The target is bacterial thioredoxin, with the sequence: MVHHDKGIAEVTGSDFDQVVLASKVPVLVDFWAEWCGPCRMVHPILEQIAGKYEGKVLVAKVDVDGSGNHQLAKKYGVRSIPALFLIKDGQVVDEWVGYDDNMGETLAAAIEKAIAEK

The starting nanobody, numbered sequentially rather than by an antibody scheme, is: QVQLQESGGGLVQAGGSLRLSCAGSGRLSSFLVVAWFRQAPGKEREFVSSIYMGSGSTVYRDSVKGRFTIARDNAANAVYLQMNSLKPEDTAVYYCAAVEPGGFPKYWGQGTQVTVSS

Structure prediction before any mutation:
């Protein structure tokens, strides 16, 4: 059973395939760590997105310091954090690295596009 | 390659202060982040504080903010954690860790014991 924190699924290497890749809706995945200052700025934006697109998008986070999660981050080529991926039907359709002030608008636009596509 | 060594731990009364040092066999300023973690017996390791070696930006766990100060000294090739107003709850083994550019914690020290008596 996947644990949620404020509408964001906490995902690990052991349940990523089932939760993210097999998802019936697009998944916005955030790779983060507690030591990462900019990652802390991203989380409120993800909470807003999770609320706005409830039932239409799954928002997930992966703590790169968690057990078994380092290999997952390497698989996606994560070289700096925060790193975000929009995954639809098991395929990465967009990605972003770092925080910026327009991130909420940028992510929402990508999500709207992913939801509209058949 | 890089080895980290913590020092400065010890036994101190509640309300007291200690300064921990993290020294490296290689240049610490080449890392993205140097961070302090701690682990009390029977508990999971937890993040304490970090400093970005380029910008000097700092991050603190909420429970230590205002009491602990992380600082770098590039000339001495060291990172320090000044711990003031110590509480018994701060009792733990303290570890420093270094995060390479592209980023995950890669190198860990052996730890230094901090014991705060009531």
């Amino acid at each position: 059973m996947v644990h949620h924190d404020k509408g964001i699924a906490e995902v690990t290497g052991s349940d990523f395939d089932q939760v993210v890749l097999a998802s019936k809706v697009p998944v916005l995945v955030d790779f983060w760590a507690e030591w990462c200052g900019p990652c802390r700025m991203v989380h409120p934006i993800l909470e807003q997105i999770a609320g706005k697109y409830e039932g239409k998008v799954l928002v997930a986070k992966v703590d790169v310091d968690g057990s078994g999660n380092h290999q997952l981050a390497k698989k996606y080529g994560v070289r700096s954090i925060p790193a975000l991926f929009l995954i639809k039907d098991g395929q990465v359709v967009d990605e972003w690295v770092g925080y910026d002030d327009n991130m909420g608008e940028t992510l929402a636009a990508a999500i709207e596009k992913a939801i509209a596509e058949k | 390659q890089v080895q980290l060594q913590e020092s400065g731990g010890g036994l101190v009364q509640a309300g007291g202060s200690l300064r921990l040092s993290c020294a490296g066999s290689g240049r610490l300023s080449s890392f993205l982040v140097v961070a302090w973690f701690r682990q009390a017996p029977g508990k999971e390791r937890e993040f304490v504080s970090s400093i970005y070696m380029g910008s000097g930006s700092t991050v603190y766990r909420d429970s230590v903010k205002g009491r602990f100060t992380i600082a770098r000294d590039n000339a001495a090739n060291a990172v320090y954690l000044q711990m003031n107003s110590l509480k018994p709850e701060d009792t733990a083994v303290y570890y420093c860790a270094a995060v390479e550019p592209g980023g995950f914690p890669k190198y860990w020290g052996q730890g230094t014991q901090v014991t705060v008596s009531s």

All structures and binding changes described here are computational predictions, not laboratory measurements.

The first variant mutates G to S at position 103, in the binder's CDR3, and our model suggests that this enhances recognition of the target. G103 forms a backbone hydrogen bond with target R79, whereas S103 only grazes target V78. Elsewhere, binder L32 gains packing against target W35, and binder F104 against target W35 and S80. The benefit may therefore come from a resettling of the loop once the flexible glycine is replaced. This variant becomes the working design.

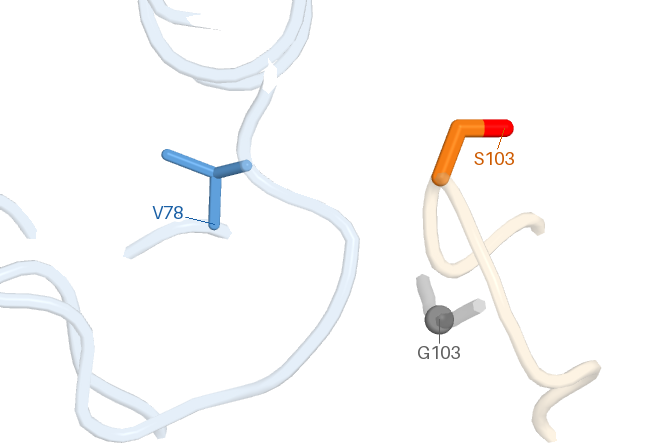
G to S at position 103 near target V78, with the old binder laid onto the new pose, the old residue in gray, the new in orange and the target's in blue. Dashes in these pictures mark polar contacts in a single prediction; a bond that most other predictions lack is treated as absent in the text.

Per the model, V to M at position 99 together with S to L at position 103 probably does not alter affinity. In CDR3, M99 packs against target W35 as valine does, and L103 lightly touches target R79 instead of V78. Binder F104 picks up target H70, but the packing gained in the previous variant disappears. The larger side chains seem only to redistribute contacts, and neither is retained.

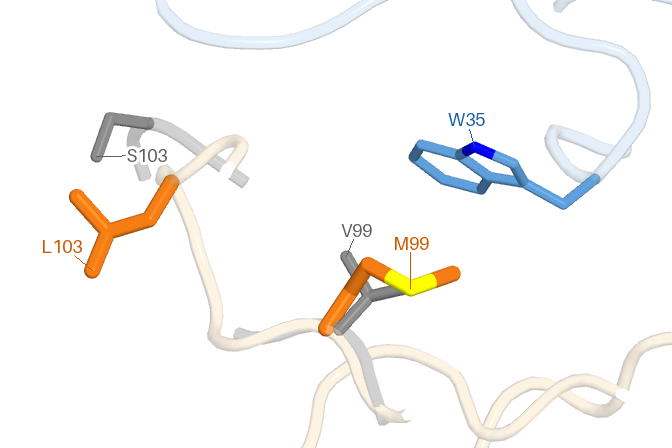
V to M at position 99 and S to L at position 103 with target W35, the old binder laid onto the new pose.

Following Y to L at position 52, in CDR2, the binder is predicted to bind much less tightly. Y52 hydrogen-bonds to the backbone of target G37, while the leucine variant has no reliable bound structure. Leucine has neither the hydroxyl nor the flat ring of tyrosine, and either could matter here. The working design keeps Y52.

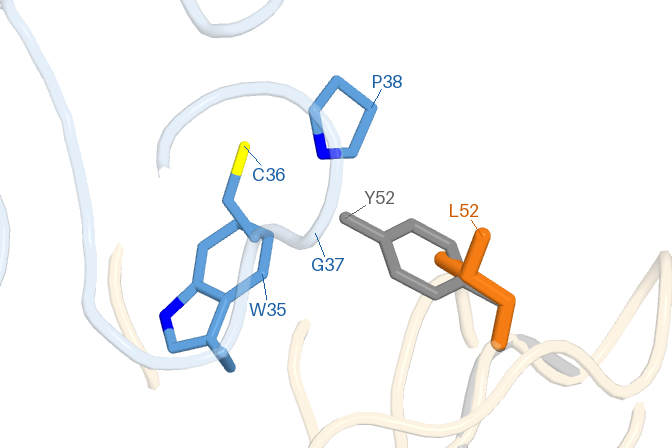
Y to L at position 52 beside target W35, C36, G37 and P38, laid onto the earlier design's pose.

As a result of V to K at position 33 and S to F at position 103, much of the predicted affinity is lost. Binder V33, in CDR1, packs against target W35, and S103 lies at the margin of target V78. The model cannot place the variant with confidence. A charge at a hydrophobic contact and a bulky ring in CDR3 are both plausible causes, and both mutations are discarded.

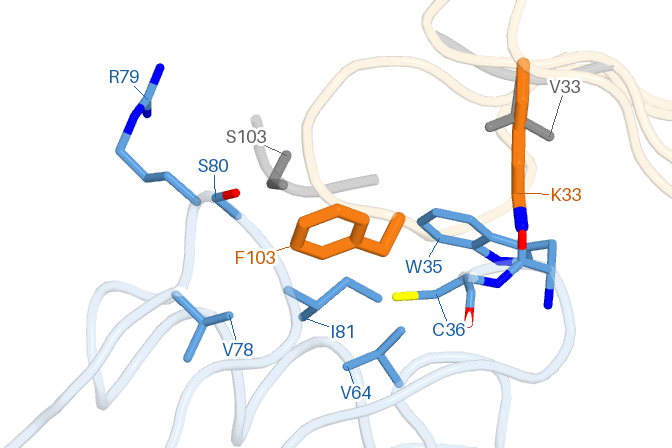
V to K at position 33 and S to F at position 103 near target W35 and V78 to I81, laid onto the earlier design's pose.

For the variant with V to Q at position 59, we would expect binding to be weaker than the working design's. V59, in CDR2, brushes target E34, W35, G37 and R40. Q59 packs against G37, and the backbone of binder Y60 gains a hydrogen bond to target R40. These added contacts do not explain the decline, and valine stays.

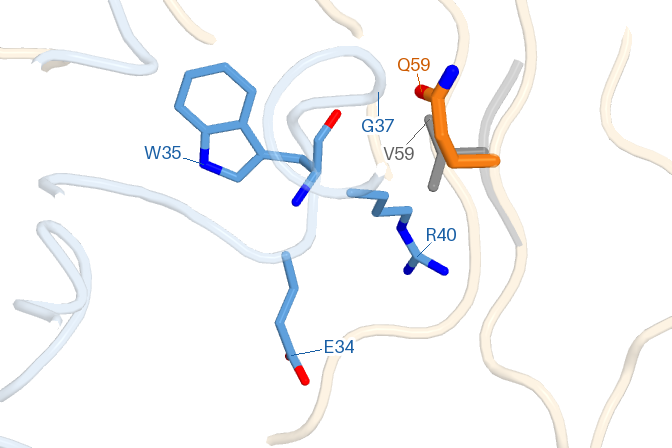
V to Q at position 59 with target E34, W35, G37 and R40.

Our model suggests that S to N at position 50, in CDR2, severely hinders recognition of the target. S50 both hydrogen-bonds to the backbone of target W35 and packs against that residue. With asparagine, no dependable binding mode emerges. Its amide can form hydrogen bonds, but is probably too large for a site so close to the target's main chain. The mutation is rejected.

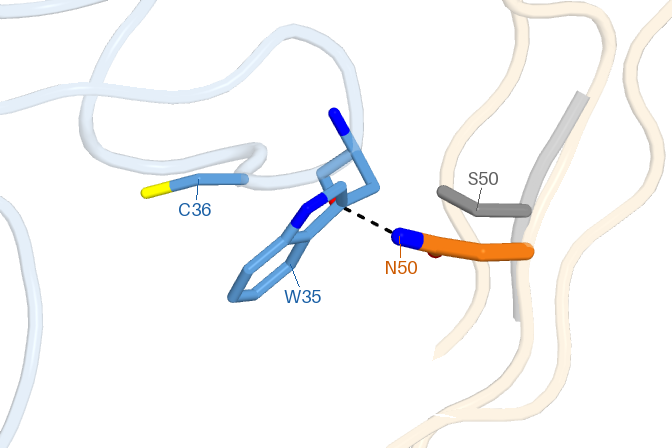
S to N at position 50 beside target W35 and C36.

Per the model, S to F at position 50 combined with F to I at position 104 probably lowers affinity sharply. The first mutation replaces the serine hydroxyl at target W35 with a large ring. The second removes a CDR3 ring that packs against target W35, V78, R79, S80 and I81. The resulting complex is too uncertain to interpret. Crowding at position 50 could suffice, so this says little about isoleucine itself. Neither mutation is kept.

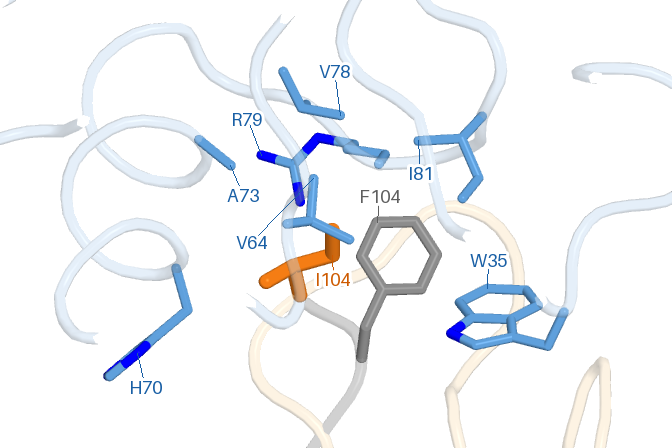
F to I at position 104 among target W35, V64, H70, A73, V78, R79 and I81.

Following Y to D at position 52, the binder is expected to bind far less tightly, and no credible pose is found. Aspartate is polar, but it is short and, when charged, cannot donate a hydrogen bond as tyrosine can. It is thus unlikely to reproduce the contact with the backbone of target G37. Y52 remains.

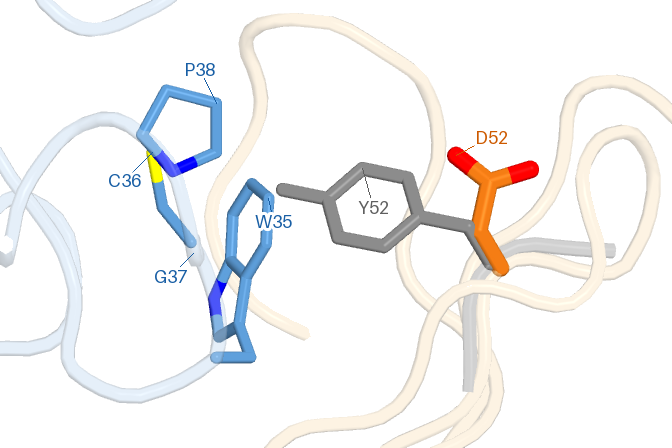
Y to D at position 52 beside target W35, C36, G37 and P38, laid onto the earlier design's pose.

As a result of S to T at position 50 and K to R at position 106, predicted affinity falls steeply. In the working design, S50 bonds to target W35, and K106 in CDR3 forms a salt bridge with target D65. The variant preserves both the hydroxyl and the positive charge, yet cannot be placed reliably. Shape may matter as much as chemistry at one or both sites, and the pair is set aside.

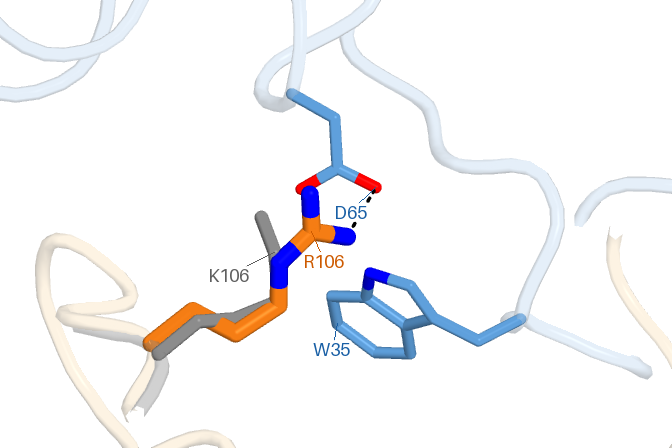
K to R at position 106 with target W35 and D65.

For the variant with S to I at position 50, we would expect binding to be much weaker than the working design's. Isoleucine cannot make the serine's side-chain hydrogen bond to target W35, and its branched bulk probably crowds the site. The model offers no trustworthy complex, and serine is retained.

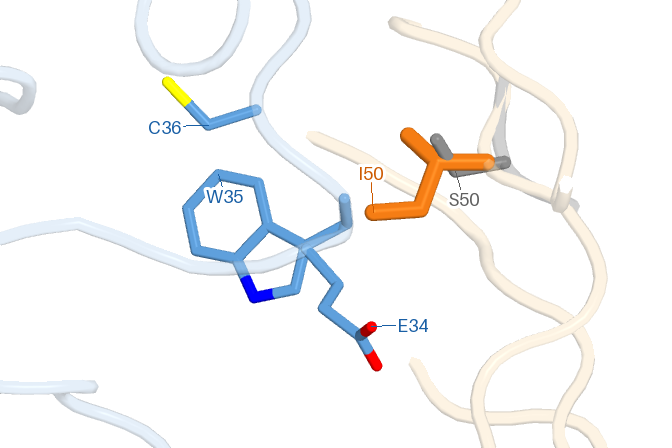
S to I at position 50 beside target E34, W35 and C36, laid onto the earlier design's pose.

Our model suggests that Y to W at position 52 with F to R at position 104 greatly hinders recognition. Tryptophan is aromatic but lacks the hydroxyl that tyrosine offers to target G37, while arginine brings a charge to the patch containing target W35, V78, R79 and I81. Without a well-defined pose, the two effects cannot be separated. The working design is unchanged.

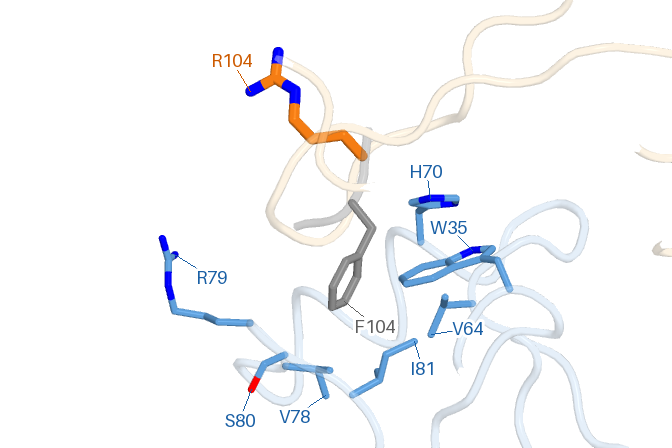
F to R at position 104 among target W35, V64, H70 and V78 to I81.

Per the model, S to G at position 50 and F to L at position 104 probably reduce affinity drastically. Glycine removes the side chain that bonds to and packs against target W35, and leucine replaces the ring lying between target W35 and the V78 to I81 loop. The variant's placement is unresolved. Support for W35 may be weakened at two points at once, and neither mutation is carried forward.

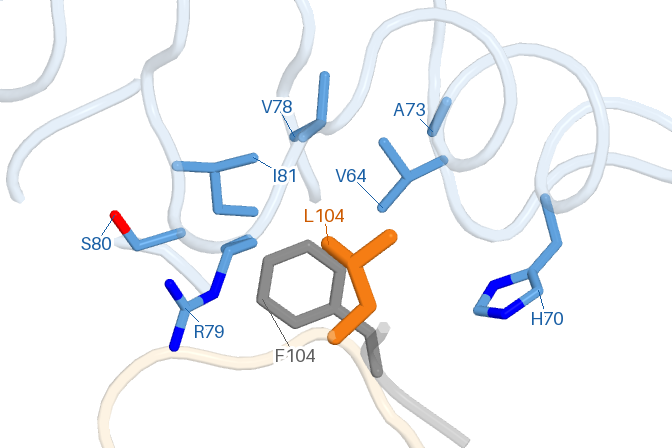
F to L at position 104 among target V64, H70, A73 and V78 to I81.

Following V to Y at position 59 and F to D at position 104, the binder is predicted to bind about as tightly as the working design. Y59 packs against target G37 and P38, and D104 trades the ring's packing for a salt bridge with target K74. Binder G102 gains a backbone hydrogen bond with target R79, while binder Y52 loses its bond to G37. Gains and losses appear to cancel, implying that neither that bond nor a ring at position 104 is indispensable. The variant is not adopted.

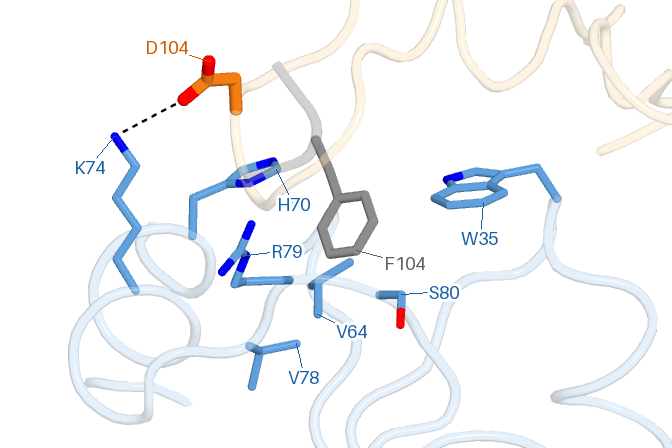
F to D at position 104 among target W35, V64, H70, K74, V78, R79 and S80.

As a result of V to I at position 99 and G to N at position 102, the binder gains predicted affinity. I99 packs against target W35 as V99 does. G102 skims target V78, R79 and S80, and N102 skims only R79. The contacts do not account for the improvement, although a snugger fit or a less flexible CDR3 might. Both mutations enter the working design.

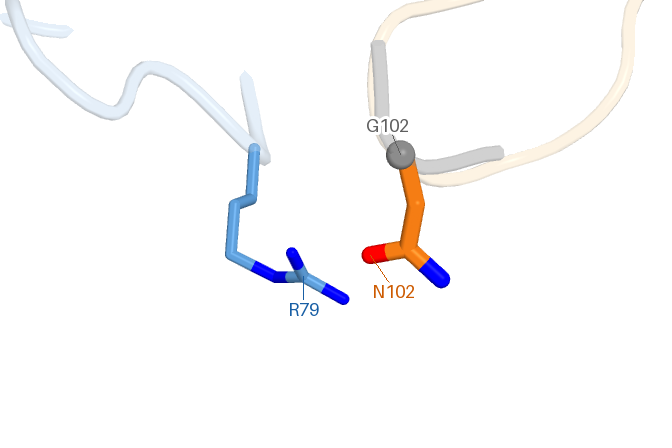
G to N at position 102 beside target R79.

For Y to L at position 52, now made in this updated design, we would expect far weaker binding. As before, the tyrosine that bonds to target G37 is removed and no reliable pose remains. The changes in CDR3 apparently cannot compensate for it, so Y52 stays.

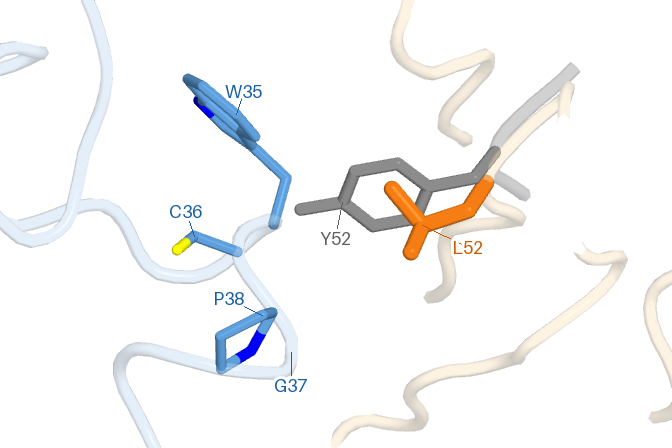
Y to L at position 52 with target W35, C36, G37 and P38.

Our model suggests that V to P at position 33 together with S to A at position 50 hinders recognition. P33 still packs against target W35, but A50 loses the hydrogen bond and only grazes it. Binder Y52 also loses its bond to target G37, and new packing by binder V59 on target W35 and F104 on target V78 does not make up the difference. The milder decline than with other replacements at position 50 may reflect alanine's similarity to serine in size. Both mutations are dropped.

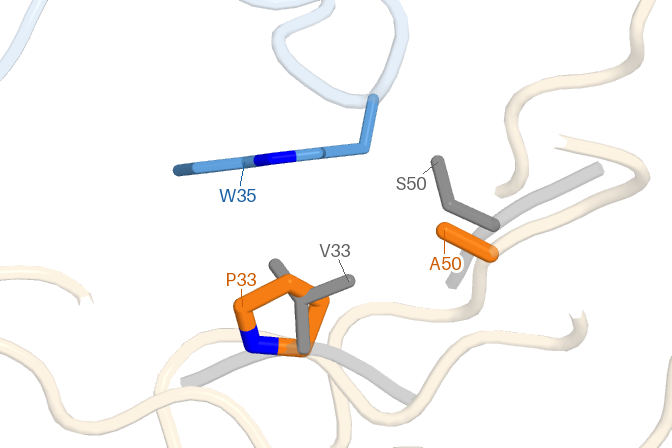
V to P at position 33 and S to A at position 50 beside target W35.

Per the model, P to D at position 105, in CDR3, probably boosts affinity. The proline has no persistent contact with the target, whereas D105 hydrogen-bonds to target H70. An acidic side chain plausibly suits this helix, which also carries the positively charged K74. D105 joins the working design.

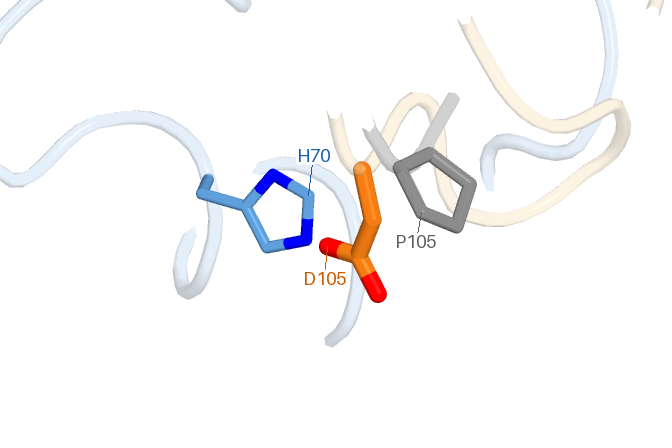
P to D at position 105 beside target H70.

Following N to W at position 102 and F to I at position 104, the binder is expected to bind more tightly. N102 packs against target R79, while W102 bonds to R79 through its own backbone and packs against target S80. Where F104 contacts target W35, V64 and R79 to I81, I104 rests on V64 and H70. Binder S103 exchanges a backbone bond to H70 for one with the backbone of R79, and binder D105 gains a salt bridge with target K74, although binder L32 leaves W35. CDR3 seems to settle into a better arrangement, and both mutations are kept.

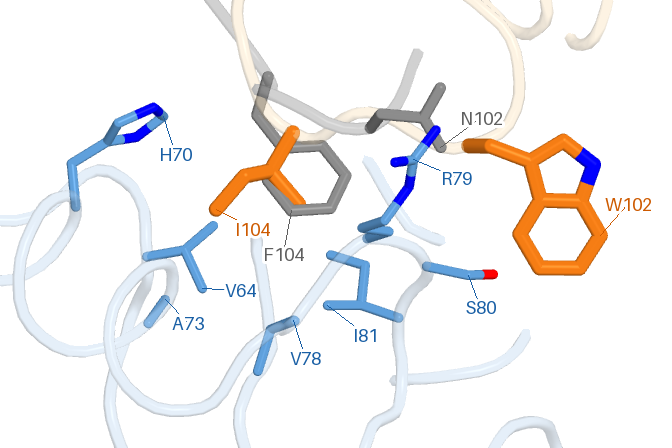
N to W at position 102 and F to I at position 104 among target V64, H70, A73 and V78 to I81.

As a result of I to F at position 104, a reversion, a large part of the predicted affinity is lost. The ring moves from the isoleucine's site on target V64 and H70 to W35 and V78 through I81, and binder L32 regains W35. However, binder W102 and S103 both lose their backbone bonds to target R79, and W102 packs on R79 instead of S80. With W102 present, the smaller isoleucine appears necessary for this backbone pairing, so it is retained.

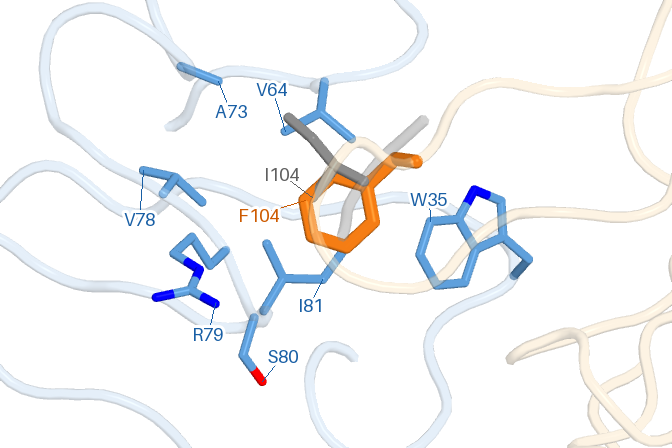
I to F at position 104 among target W35, V64, A73 and V78 to I81.

The best design overall is the working design that precedes this reversion, and it is predicted to bind far better than the starting nanobody, with a confidently modelled interface. It differs only in CDR3, carrying I99, W102, S103, I104 and D105: QVQLQESGGGLVQAGGSLRLSCAGSGRLSSFLVVAWFRQAPGKEREFVSSIYMGSGSTVYRDSVKGRFTIARDNAANAVYLQMNSLKPEDTAVYYCAAIEPWSIDKYWGQGTQVTVSS

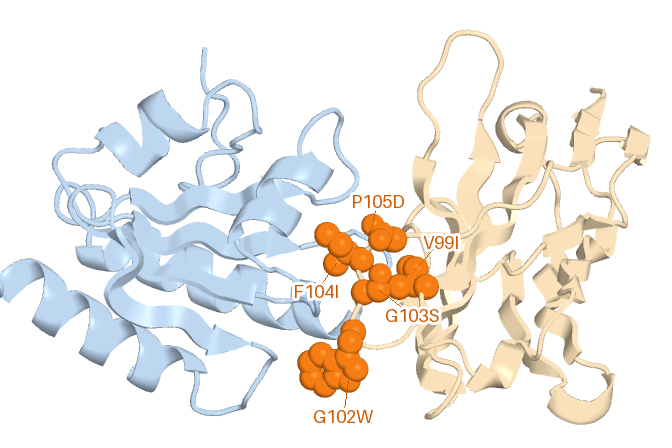
The whole final complex, with the target in pale blue, the binder in pale orange and the side chains that differ from the start as orange spheres.

The predictions favor a binder that surrounds target W35 with hydrophobic side chains, here V33, framework F47 and I99, and reaches its backbone with a small hydroxyl at position 50. They also favor tyrosine at position 52, beside target G37, and valine at position 59, against target R40. Every variant that replaces S50 or Y52 is predicted to bind less well, so these are the clearest positions to leave alone. Lysine at position 33 is suspect, though never tested singly, and glutamine at position 59 is disfavored.

In CDR3, the predictions favor backbone hydrogen bonds from W102 and S103 to target R79, with a compact hydrophobic residue at position 104 against target V64 and H70. Phenylalanine there is best avoided alongside W102, even though it touches more of the target. Complementary charges complete the modelled interface, with an acidic residue at position 105 facing target H70 and K74, and lysine at position 106 pairing with target D65.